User: Which surface of the target, a FUS5-like esterase from rosids, does this nanobody cover? The sequence may be a single domain of the enzyme, and both chains are numbered sequentially as shown.

Target: MLGSQLRSRKPRILCLHGFRTSGEILKKMMGKWPDAVLEKFDFDFPDALFPAKGKSDIEGLYDPPYYEWYQVNKVECFNFEECIAYIEDYMIKHGPFDGLLGFSQVK

Starting nanobody: DVQLVESGGGLVQPGGSLRLSCAASESTFRNELMAWYRQGPGEQRELVAVIFSTGKLSYADSVKGRFTISRDNAKNMVYLLMSNLRPEDTAVYYCNRGGSGPWGQGTQVTVSS

Structure prediction before any mutation:
């Protein structure tokens, strides 16, 4: 009983996509990883709270919609507290998670 | 699968008010983060208001002081009370659980002088 229950549960990894991309885009990119790696984990690919407010560097390679976790201009970050609160809410509702993957929110 | 249905949109004059409603099909909606988004003609979708699981509220700068998000967990409803409406508030309004798809059909708000 105990052994089979433990073997049926993979580690769950929360995957946070890059600037002006999406959970679906990250899933497609990670789908190119070796099957030996992919089969060891359950990955979860949320979209960020904020729709992108500009062009994405991957237009033409991957389809919209695109999202941003927070906004940055030359001197400040905007909505960072909302970003953190959103991720916390997501982890509570869809967790537990055993790990995190994150991609850059800046160029 | 959670289904979200937006309603309450319509045609109003500038300065008018509307209350939008978002009905959830499941009680697991209770205490979840909920948000209103809007997409104007030829514009990208933007976040308008958020109610977090903690009860914290956040608003886009363009609507602060004019819009109020609220929820009624007993009825599985989220509301957006819009007052002092302006032509630039014209958009299709959507509710969602923080941008995670799929999106509903939305409810049209038209503010016309």
């Amino acid at each position: 009983m105990l052994g089979s229950q433990l073997r049926s549960r993979k580690p769950r990894i929360l995957c946070l996509h890059g600037f002006r991309t999406s959970g679906e885009i990250l899933k497609k990119m990670m789908g190119k990883w070796p099957d030996a790696v992919l089969e060891k984990f359950d990955f979860d690919f949320p979209d960020a709270l904020f729709p992108a407010k500009g062009k994405s560097d991957i237009e033409g390679l991957y389809d919209p919609p695109y999202y941003e976790w927070y906004q940055v201009n030359k001197v400040e970050c905007f909505n960072f507290e909302e970003c953190i609160a959103y991720i916390e809410d997501y982890m509570i509702k869809h967790g537990p998670f055993d790990g995190l993957l994150g991609f850059s929110q800046v160029k | 699968d959670v289904q979200l249905v937006e309603s309450g949109g319509g045609l109003v004059q500038p300065g008018g008010s509307l209350r939008l409603s978002c009905a959830a099909s499941e009680s697991t909606f209770r205490n979840e983060l909920m948000a209103w988004y809007r997409q104007g003609p030829g514009e990208q979708r933007e976040l308008v208001a958020v109610i977090f699981s903690t009860g914290k509220l956040s608003y886009a700068d363009s609507v602060k002081g004019r819009f109020t998000i609220s929820r009624d967990n007993a009825k599985n409803m989220v509301y957006l009370l819009m007052s002092n409406l302006r032509p630039e508030d014209t958009a299709v309004y959507y509710c969602n659980r923080g941008g995670s798809g799929p999106w509903g059909q939305g409810t049209q708000v038209t503010v016309s002088s």

Reply: It covers one face of a helix and a neighbouring loop. The helix offers acids (Glu82, Asp89), a greasy-aromatic patch (Ala85, Tyr86) and a lysine, Lys93. The loop offers Leu49, Phe50 and Pro51. On the binder, Glu32 and Leu33 in CDR1 and Phe52, Ser53 and Ser58 in CDR2 lie along the helix. Gly98 in CDR3 reaches Tyr86, while the framework residues Tyr37 and Leu47 hold the loop. Structures and outcomes alike are computed, not measured: the binding effects are plausible, but they are only predictions.

User: The starting design is the first baseline, then. Take R30L/L33Y, both in CDR1. Arg30 only grazes the target's Lys93, while Leu33 rests against Tyr86 and Asp89. Does the pair favour or disfavour binding?

Reply: It disfavours binding, by prediction, so the baseline stays. The variant's pose is too uncertain to read new contacts. One inference is that a bulkier, more polar tyrosine suits Leu33's place poorly, but the pair can't be separated.

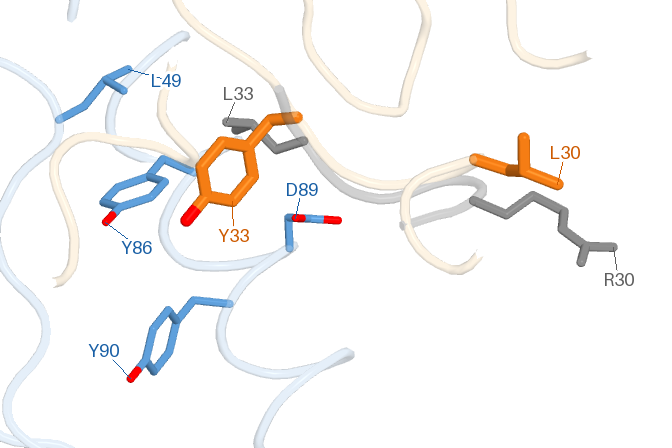
Close-up of R30L/L33Y, with the old side chains in gray, the new ones in orange and the target's Leu49, Tyr86, Asp89 and Tyr90 in blue. Here and below, any dashes link polar atoms that lie close in one sampled model; the text counts only contacts that most of the models share.

User: Next is G99I in CDR3. Gly99 has only marginal contact with the target's Asp47 and Tyr67. Is the variant a stronger binder than the baseline?

Reply: No, it is predicted to be weaker. Its contacts can't be read with confidence. Since this substitution stands alone, the loss belongs to it; probably the branched side chain is too bulky for a spot that held none.

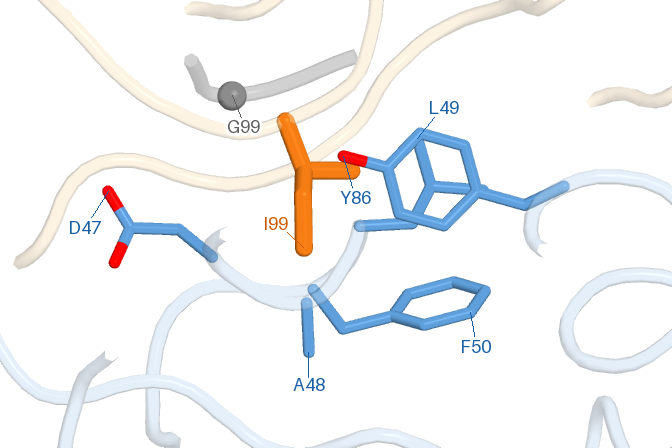
Close-up of G99I, with the target's Asp47, Ala48, Leu49, Phe50 and Tyr86.

User: Now E32D/L33H/F52Y. Glu32 lies against Lys93, Leu33 against Tyr86 and Asp89, and Phe52, in CDR2, against Glu82, Ala85 and Tyr86. Does this reduce binding?

Reply: Yes, the model expects reduced binding, and the baseline is unchanged. No reliable contacts emerge for the three new residues. Two of the changes put polar groups where greasy side chains sat, which may contribute, but the trio hides each one's share.

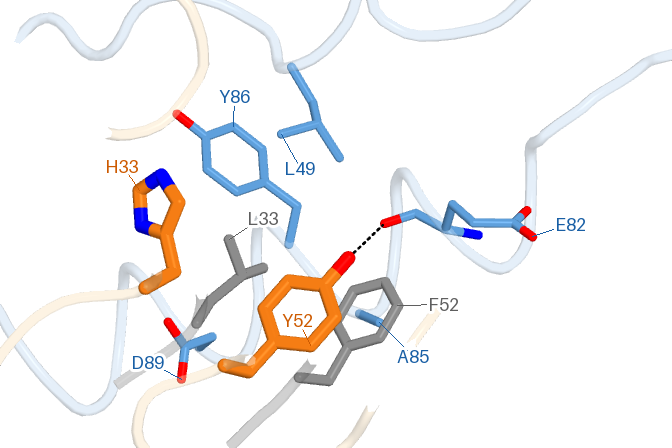
Close-up of L33H and F52Y, with the target's Leu49, Glu82, Ala85, Tyr86 and Asp89.

User: S53E/G98F touches CDR2 and CDR3. Ser53 hydrogen-bonds to Asp89 through both its side chain and its backbone, and Gly98's backbone hydrogen-bonds to Tyr86. Does the pair favour or disfavour binding?

Reply: It is predicted to disfavour binding. The new pose is unclear. Glutamate brings a negative charge towards Asp89, so repulsion is a reasonable suspicion, though the phenylalanine may matter as much.

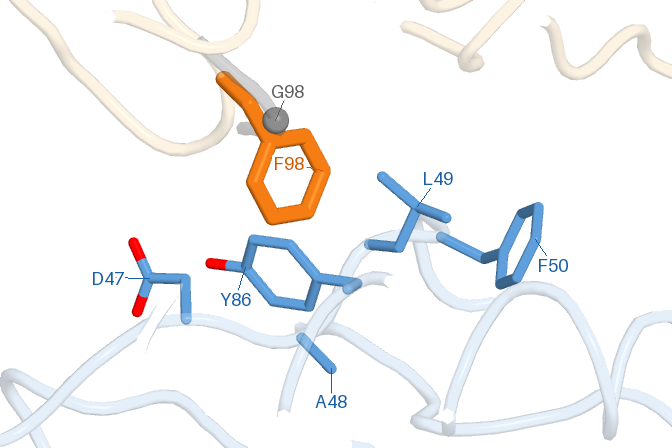
Close-up of G98F, with the target's Asp47, Ala48, Leu49, Phe50 and Tyr86.

User: What about L33R/G98F? Leu33 still touches Tyr86 and Asp89, and Gly98 still has its backbone bond to Tyr86. Is this a stronger binder than the baseline?

Reply: No, weaker, according to the prediction. The contacts can't be resolved. Arginine could in principle attract Asp89, yet any such attraction doesn't rescue the pair. Losing a greasy side chain beside Tyr86 may be part of the cost.

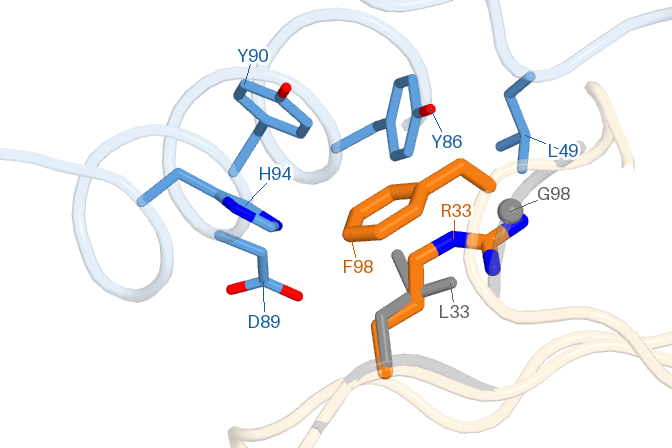
Close-up of L33R/G98F, with the target's Leu49, Tyr86, Asp89, Tyr90 and His94.

User: F29Y/L57I changes one residue in CDR1 and one in CDR2. Neither Phe29 nor Leu57 has a steady contact with the target. Does the pair reduce binding?

Reply: No, it is predicted to increase it, and both substitutions carry forward into a new baseline. Tyr29 and Ile57 still make no steady contact themselves. Elsewhere, Glu32 now forms a salt bridge with Lys93, which may explain the gain. The contacts don't show which substitution brings it about.

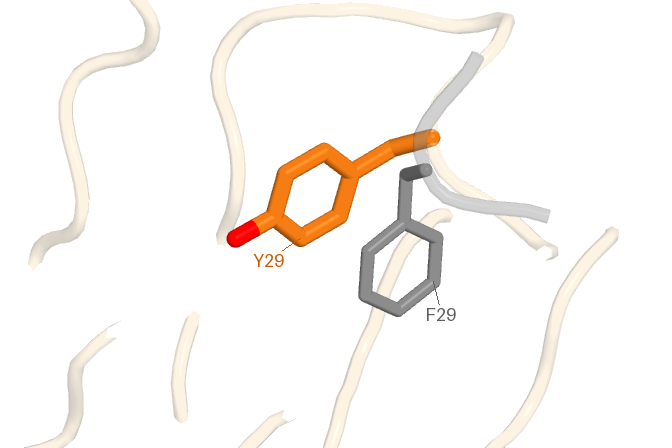
Close-up of F29Y, with no target residue near enough to be drawn.

User: On this baseline, L33I/F52W. Leu33 touches Tyr86 and Asp89, and Phe52 touches Ala85 and Tyr86. Does the pair favour or disfavour binding?

Reply: It strongly disfavours binding in the prediction. There is no trustworthy pose to inspect. Both replacements are still hydrophobic, so greasiness alone doesn't seem to be enough; shape and size probably count too.

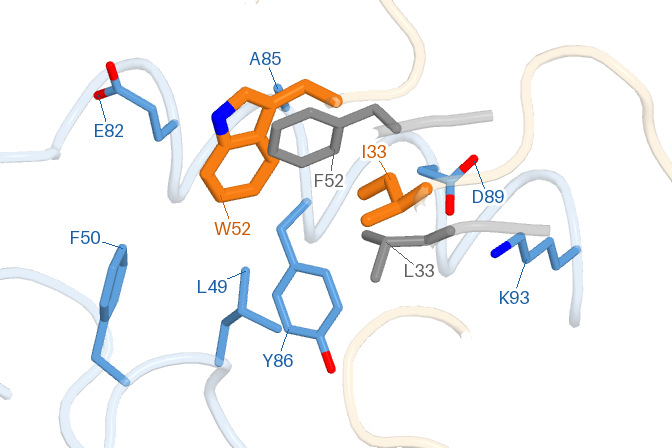
Close-up of L33I/F52W, with the target's Leu49, Phe50, Glu82, Ala85, Tyr86, Asp89 and Lys93.

User: T28S is a small trim in CDR1, where Thr28 has no steady contact. Is the variant stronger than the baseline?

Reply: No, the two are predicted to be equivalent, and the baseline keeps Thr28. Ser28 makes no steady contact either. Both residues are small and carry a hydroxyl, which fits the lack of effect.

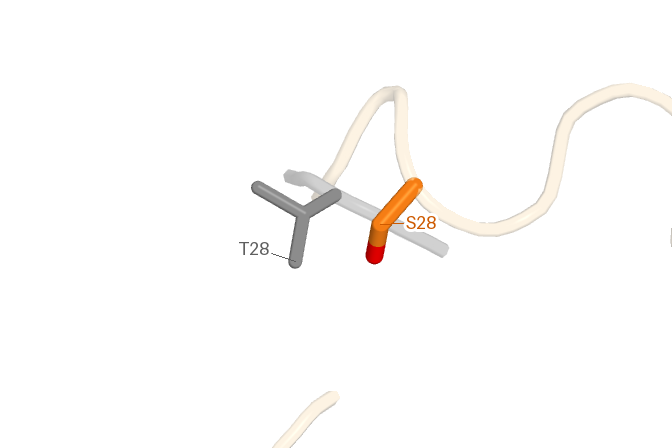
Close-up of T28S, with no target residue near enough to be drawn.

User: F52H/R97Q/G99Y spans CDR2 and CDR3. Phe52 touches Ala85 and Tyr86, Arg97 sits near the like-charged Lys93, and Gly99's backbone hydrogen-bonds to Tyr67. Does this reduce binding?

Reply: Yes, by a large margin in the prediction. The new contacts are not dependable. Removing Arg97's charge beside a lysine might sound helpful, but it doesn't save this trio. A more polar ring at 52 and a bulky one at 99 are both possible culprits.

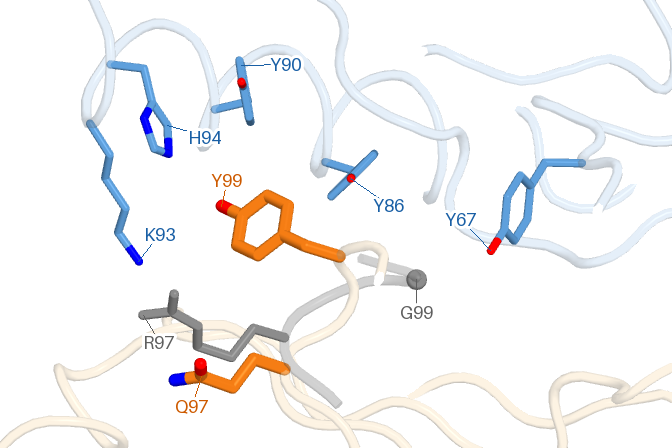
Close-up of R97Q/G99Y, with the target's Tyr67, Tyr86, Tyr90, Lys93 and His94.

User: N31D adds a negative charge in CDR1, at a residue with no steady contact. Does it favour or disfavour binding?

Reply: It does neither, by prediction, so Asn31 stays. Asp31 also lacks a steady contact, and a charge with no close partner would be expected to matter little.

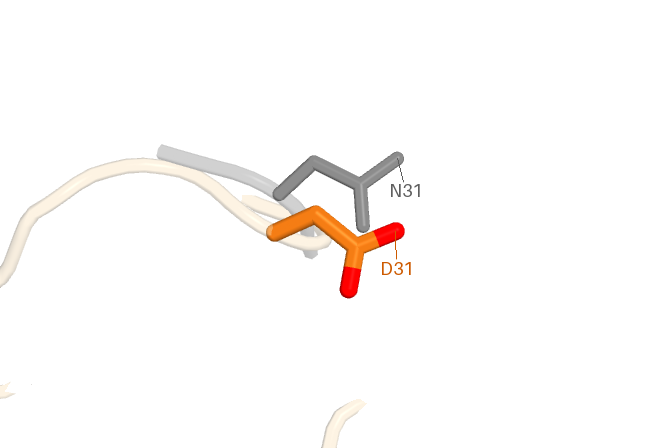
Close-up of N31D, with no target residue near enough to be drawn.

User: Now F52S/G98T/S100T. Phe52 covers Ala85 and Tyr86. Gly98 lies lightly near Asp47, Ala48, Leu49 and Tyr86, and Ser100 lightly near Asp47. Is this a stronger binder than the baseline?

Reply: No, it is predicted to be far weaker. The pose is too doubtful to give contacts. Serine has none of phenylalanine's aromatic surface to offer Tyr86, a likely cost, though the two CDR3 changes may add to it.

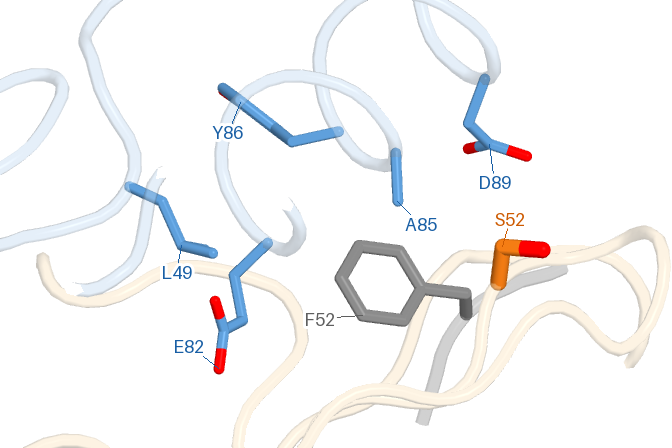
Close-up of F52S, with the target's Leu49, Glu82, Ala85, Tyr86 and Asp89.

User: L33W/R97K/G99L comes next. Leu33 touches Tyr86 and Asp89, Arg97 is close to Lys93, and Gly99's backbone bonds to Tyr67. Does it reduce binding?

Reply: Yes, the model predicts a large reduction. None of the new contacts can be trusted. R97K keeps the positive charge, so charge loss can't be the reason here; added bulk at 33 and 99 is the simpler guess.

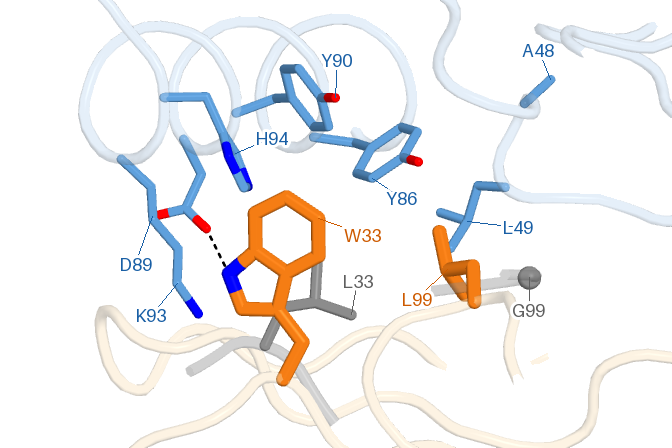
Close-up of L33W/G99L, with the target's Ala48, Leu49, Tyr86, Asp89, Tyr90, Lys93 and His94.

User: S58D is a single change in CDR2, where Ser58 hydrogen-bonds to the target's Glu82 and lies against it. Does it favour or disfavour binding?

Reply: It strongly disfavours binding, by prediction. The pose is not clear, but the substitution is alone, so the loss is its own. Aspartate places a negative charge by Glu82, and repulsion is the likely reason.

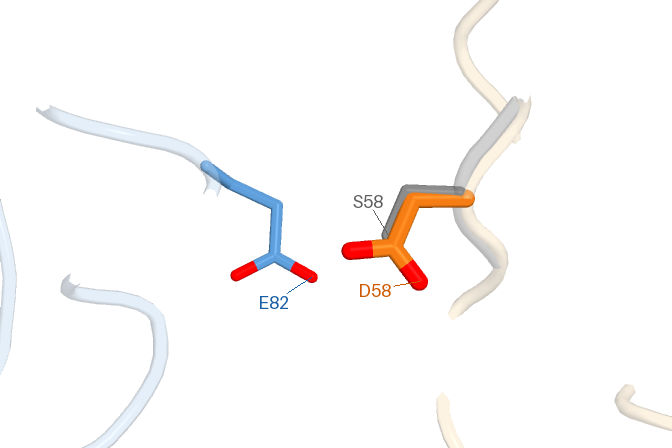
Close-up of S58D, with the target's Glu82.

User: Then S58R/G98A, with the opposite charge at 58. Ser58 has the same contacts with Glu82, and Gly98 only light ones around Asp47 to Leu49 and Tyr86. Is the variant stronger than the baseline?

Reply: No, it is predicted to be weaker. This time the contacts are readable: Arg58 forms a salt bridge with Glu82, and Ala98 rests on Tyr86. The visible contacts look favourable, so they don't explain the loss.

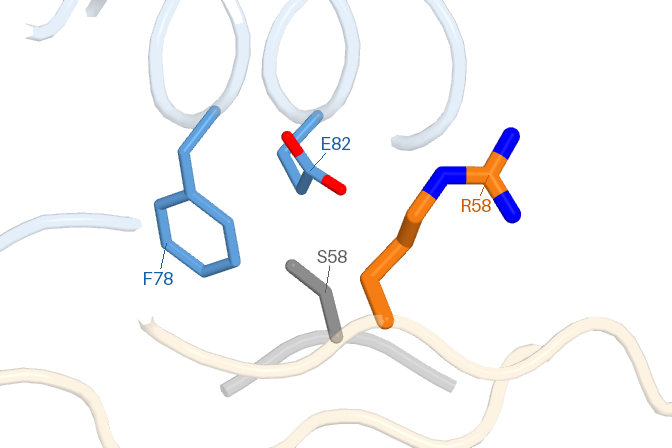
Close-up of S58R, with the target's Phe78 and Glu82.

User: R30A/S53H/G99P changes all three CDRs. Arg30 has no steady contact, Ser53 hydrogen-bonds to Asp89 through side chain and backbone, and Gly99's backbone bonds to Tyr67. Does this reduce binding?

Reply: No, it is predicted to increase it, and all three carry forward. His53 now lies against Glu88, Asp89 and Ile92. Pro99 touches Asp47, Ala48, Leu49, Tyr67 and Tyr86, and Phe52 gains Leu49. This broader contact probably outweighs the lost hydrogen bonds, but the trio shares the credit.

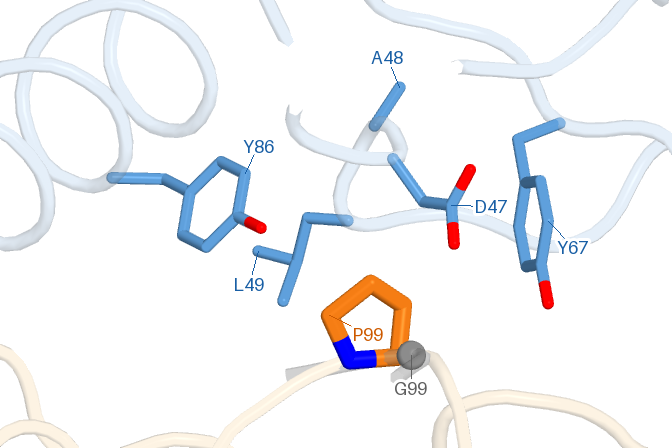
Close-up of G99P, with the target's Asp47, Ala48, Leu49, Tyr67 and Tyr86.

User: On that new baseline, M34A shortens a CDR1 side chain with no steady contact. Does it favour or disfavour binding?

Reply: It favours binding, by prediction, and Ala34 joins the baseline. Ala34 touches nothing steadily, but Thr28 now reaches Lys93, and Tyr29 hydrogen-bonds to Asp89 and lies against it. Some contacts of Ser58, Pro99 and Ser100 fade. The effect is therefore indirect, perhaps because the smaller side chain lets CDR1 settle differently.

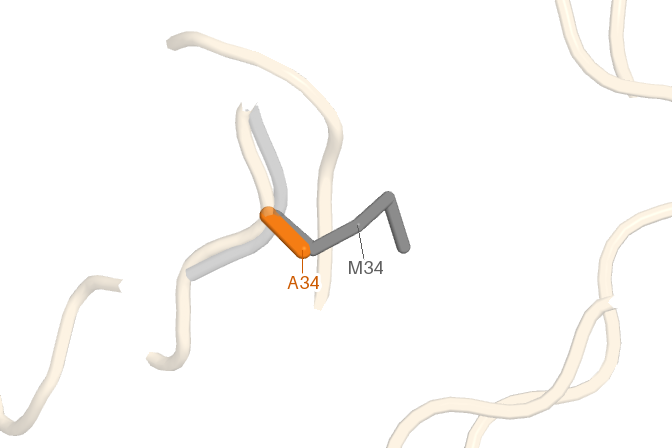
Close-up of M34A, with no target residue near enough to be drawn.

User: F52W/G98R/P99T is next. Phe52 now spans Leu49, Glu82, Ala85 and Tyr86; Gly98 skims Tyr86; Pro99 touches Asp47, Leu49 and Tyr86. Is this stronger than the baseline?

Reply: No, far weaker, the model predicts. The new arrangement can't be read reliably. Threonine is more polar than proline beside Leu49 and Tyr86, which may hurt, but the two larger side chains at 52 and 98 are equally open to suspicion.

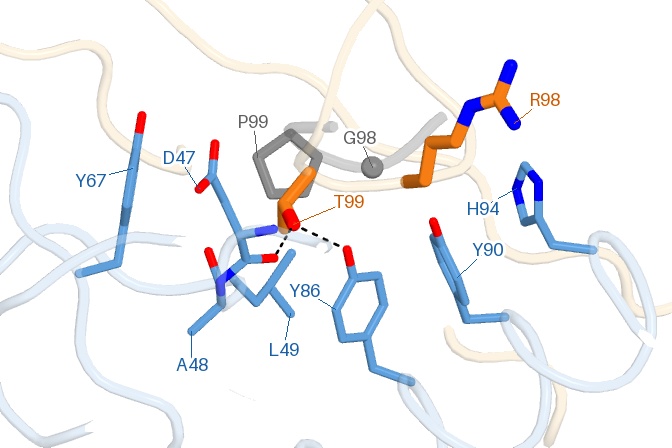
Close-up of G98R/P99T, with the target's Asp47, Ala48, Leu49, Tyr67, Tyr86, Tyr90 and His94.

User: And T28D/P99Q/S100T? Thr28 touches Lys93, Pro99 touches Asp47, Leu49 and Tyr86, and Ser100's side chain hydrogen-bonds to the backbone of Asp47. Does this reduce binding?

Reply: Yes, greatly, in the prediction. Gln99 keeps Asp47 and Leu49 and adds hydrogen bonds to Leu49 and Tyr86, and Thr100 moves to Tyr90. But Asp28 loses steady contact, and Tyr29 lets go of Asp89 and Ile92. The new polar bonds apparently don't repay those losses.

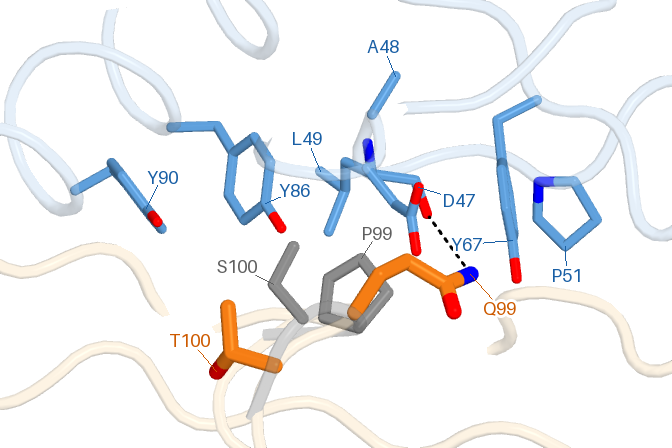
Close-up of P99Q/S100T, with the target's Asp47, Ala48, Leu49, Pro51, Tyr67, Tyr86 and Tyr90.

User: Consider E32N/R97L. Glu32 has its salt bridge with Lys93, and Arg97's backbone hydrogen-bonds to the same lysine. Does the pair favour or disfavour binding?

Reply: It strongly disfavours binding, by prediction. Asn32 keeps a hydrogen bond to Lys93 but not the salt bridge, and Leu97 has no steady contact. The pose shifts, and Thr28 and Tyr29 lose their contacts with Lys93 and Asp89. Losing Glu32's charge beside a lysine is a plausible cause, though R97L may share it.

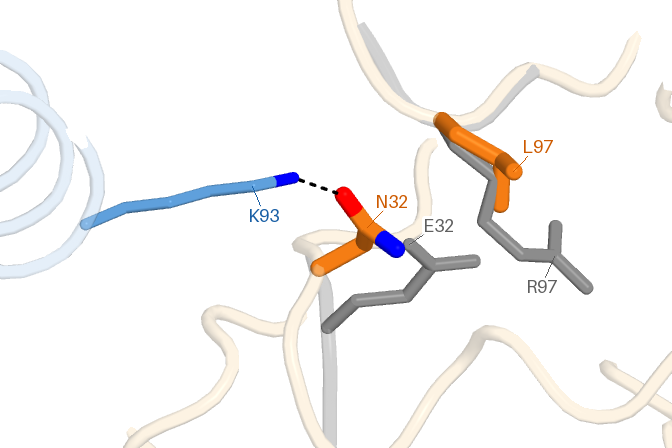
Close-up of E32N/R97L, with the target's Lys93.

User: Which design stands as the best overall?

Reply: The baseline that includes M34A. It carries F29Y, R30A, M34A, S53H, L57I and G99P, and is predicted to bind far better than the start. Its modelled interface is moderately confident.

Final nanobody: DVQLVESGGGLVQPGGSLRLSCAASESTYANELAAWYRQGPGEQRELVAVIFHTGKISYADSVKGRFTISRDNAKNMVYLLMSNLRPEDTAVYYCNRGPSGPWGQGTQVTVSS

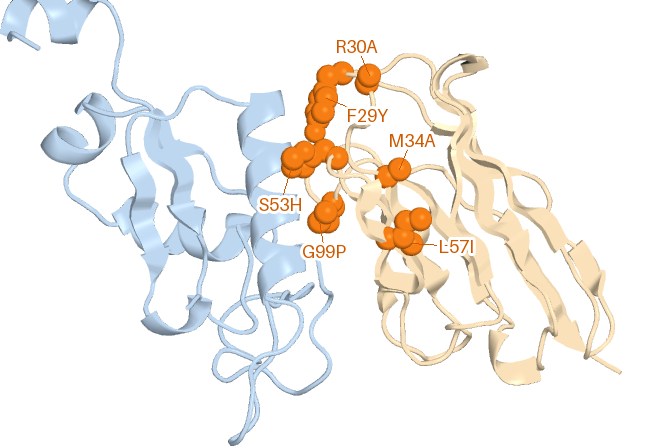
The whole final complex, with the target in pale blue, the binder in pale orange and the side chains that differ from the start as orange spheres.

User: What does this target want from a binder?

Reply: The predictions favour a greasy centre with matched charges around it. At 52, phenylalanine covers Leu49, Ala85 and Tyr86; tyrosine, tryptophan, histidine and serine all appear in variants predicted to be weaker. At 33, leucine faces Tyr86 and Asp89, and five different replacements are predicted to fare no better. Every one of those changes came with others, so the case for both residues is consistent but not isolated.

Around that centre, charge matters. Glutamate at 32 pairs with Lys93, and Lys56 pairs with Glu81 and Glu82. Position 58 favours a small, neutral serine: aspartate alone is predicted to be costly, and arginine, tested with G98A, isn't predicted to help despite its salt bridge. Near Glu88 and Asp89, histidine at 53 belongs to a combination with a predicted gain and glutamate to one with a predicted loss. Tyr29 adds contacts with Asp89, Ile92 and Lys93.

In CDR3, proline at 99 suits the surface formed by Asp47, Leu49 and Tyr86, again as part of a combination. Isoleucine in place of the original glycine is predicted to be unfavourable on its own, and larger or more polar choices appear only in groups predicted to be weaker. Glycine at 98 and arginine at 97 are best left alone, though neither was tested singly. In the framework, Tyr37 and Leu47 hold the Leu49 to Pro51 loop.

Finally, residues that don't touch the target can still matter: alanine at 34 is predicted to help by itself, while T28S and N31D, on an earlier baseline, are predicted to change little. What the predictions advise against is added negative charge beside the helix's acids, polar replacements in the greasy centre, and the assumption that one more hydrogen bond or salt bridge must improve the predicted binding.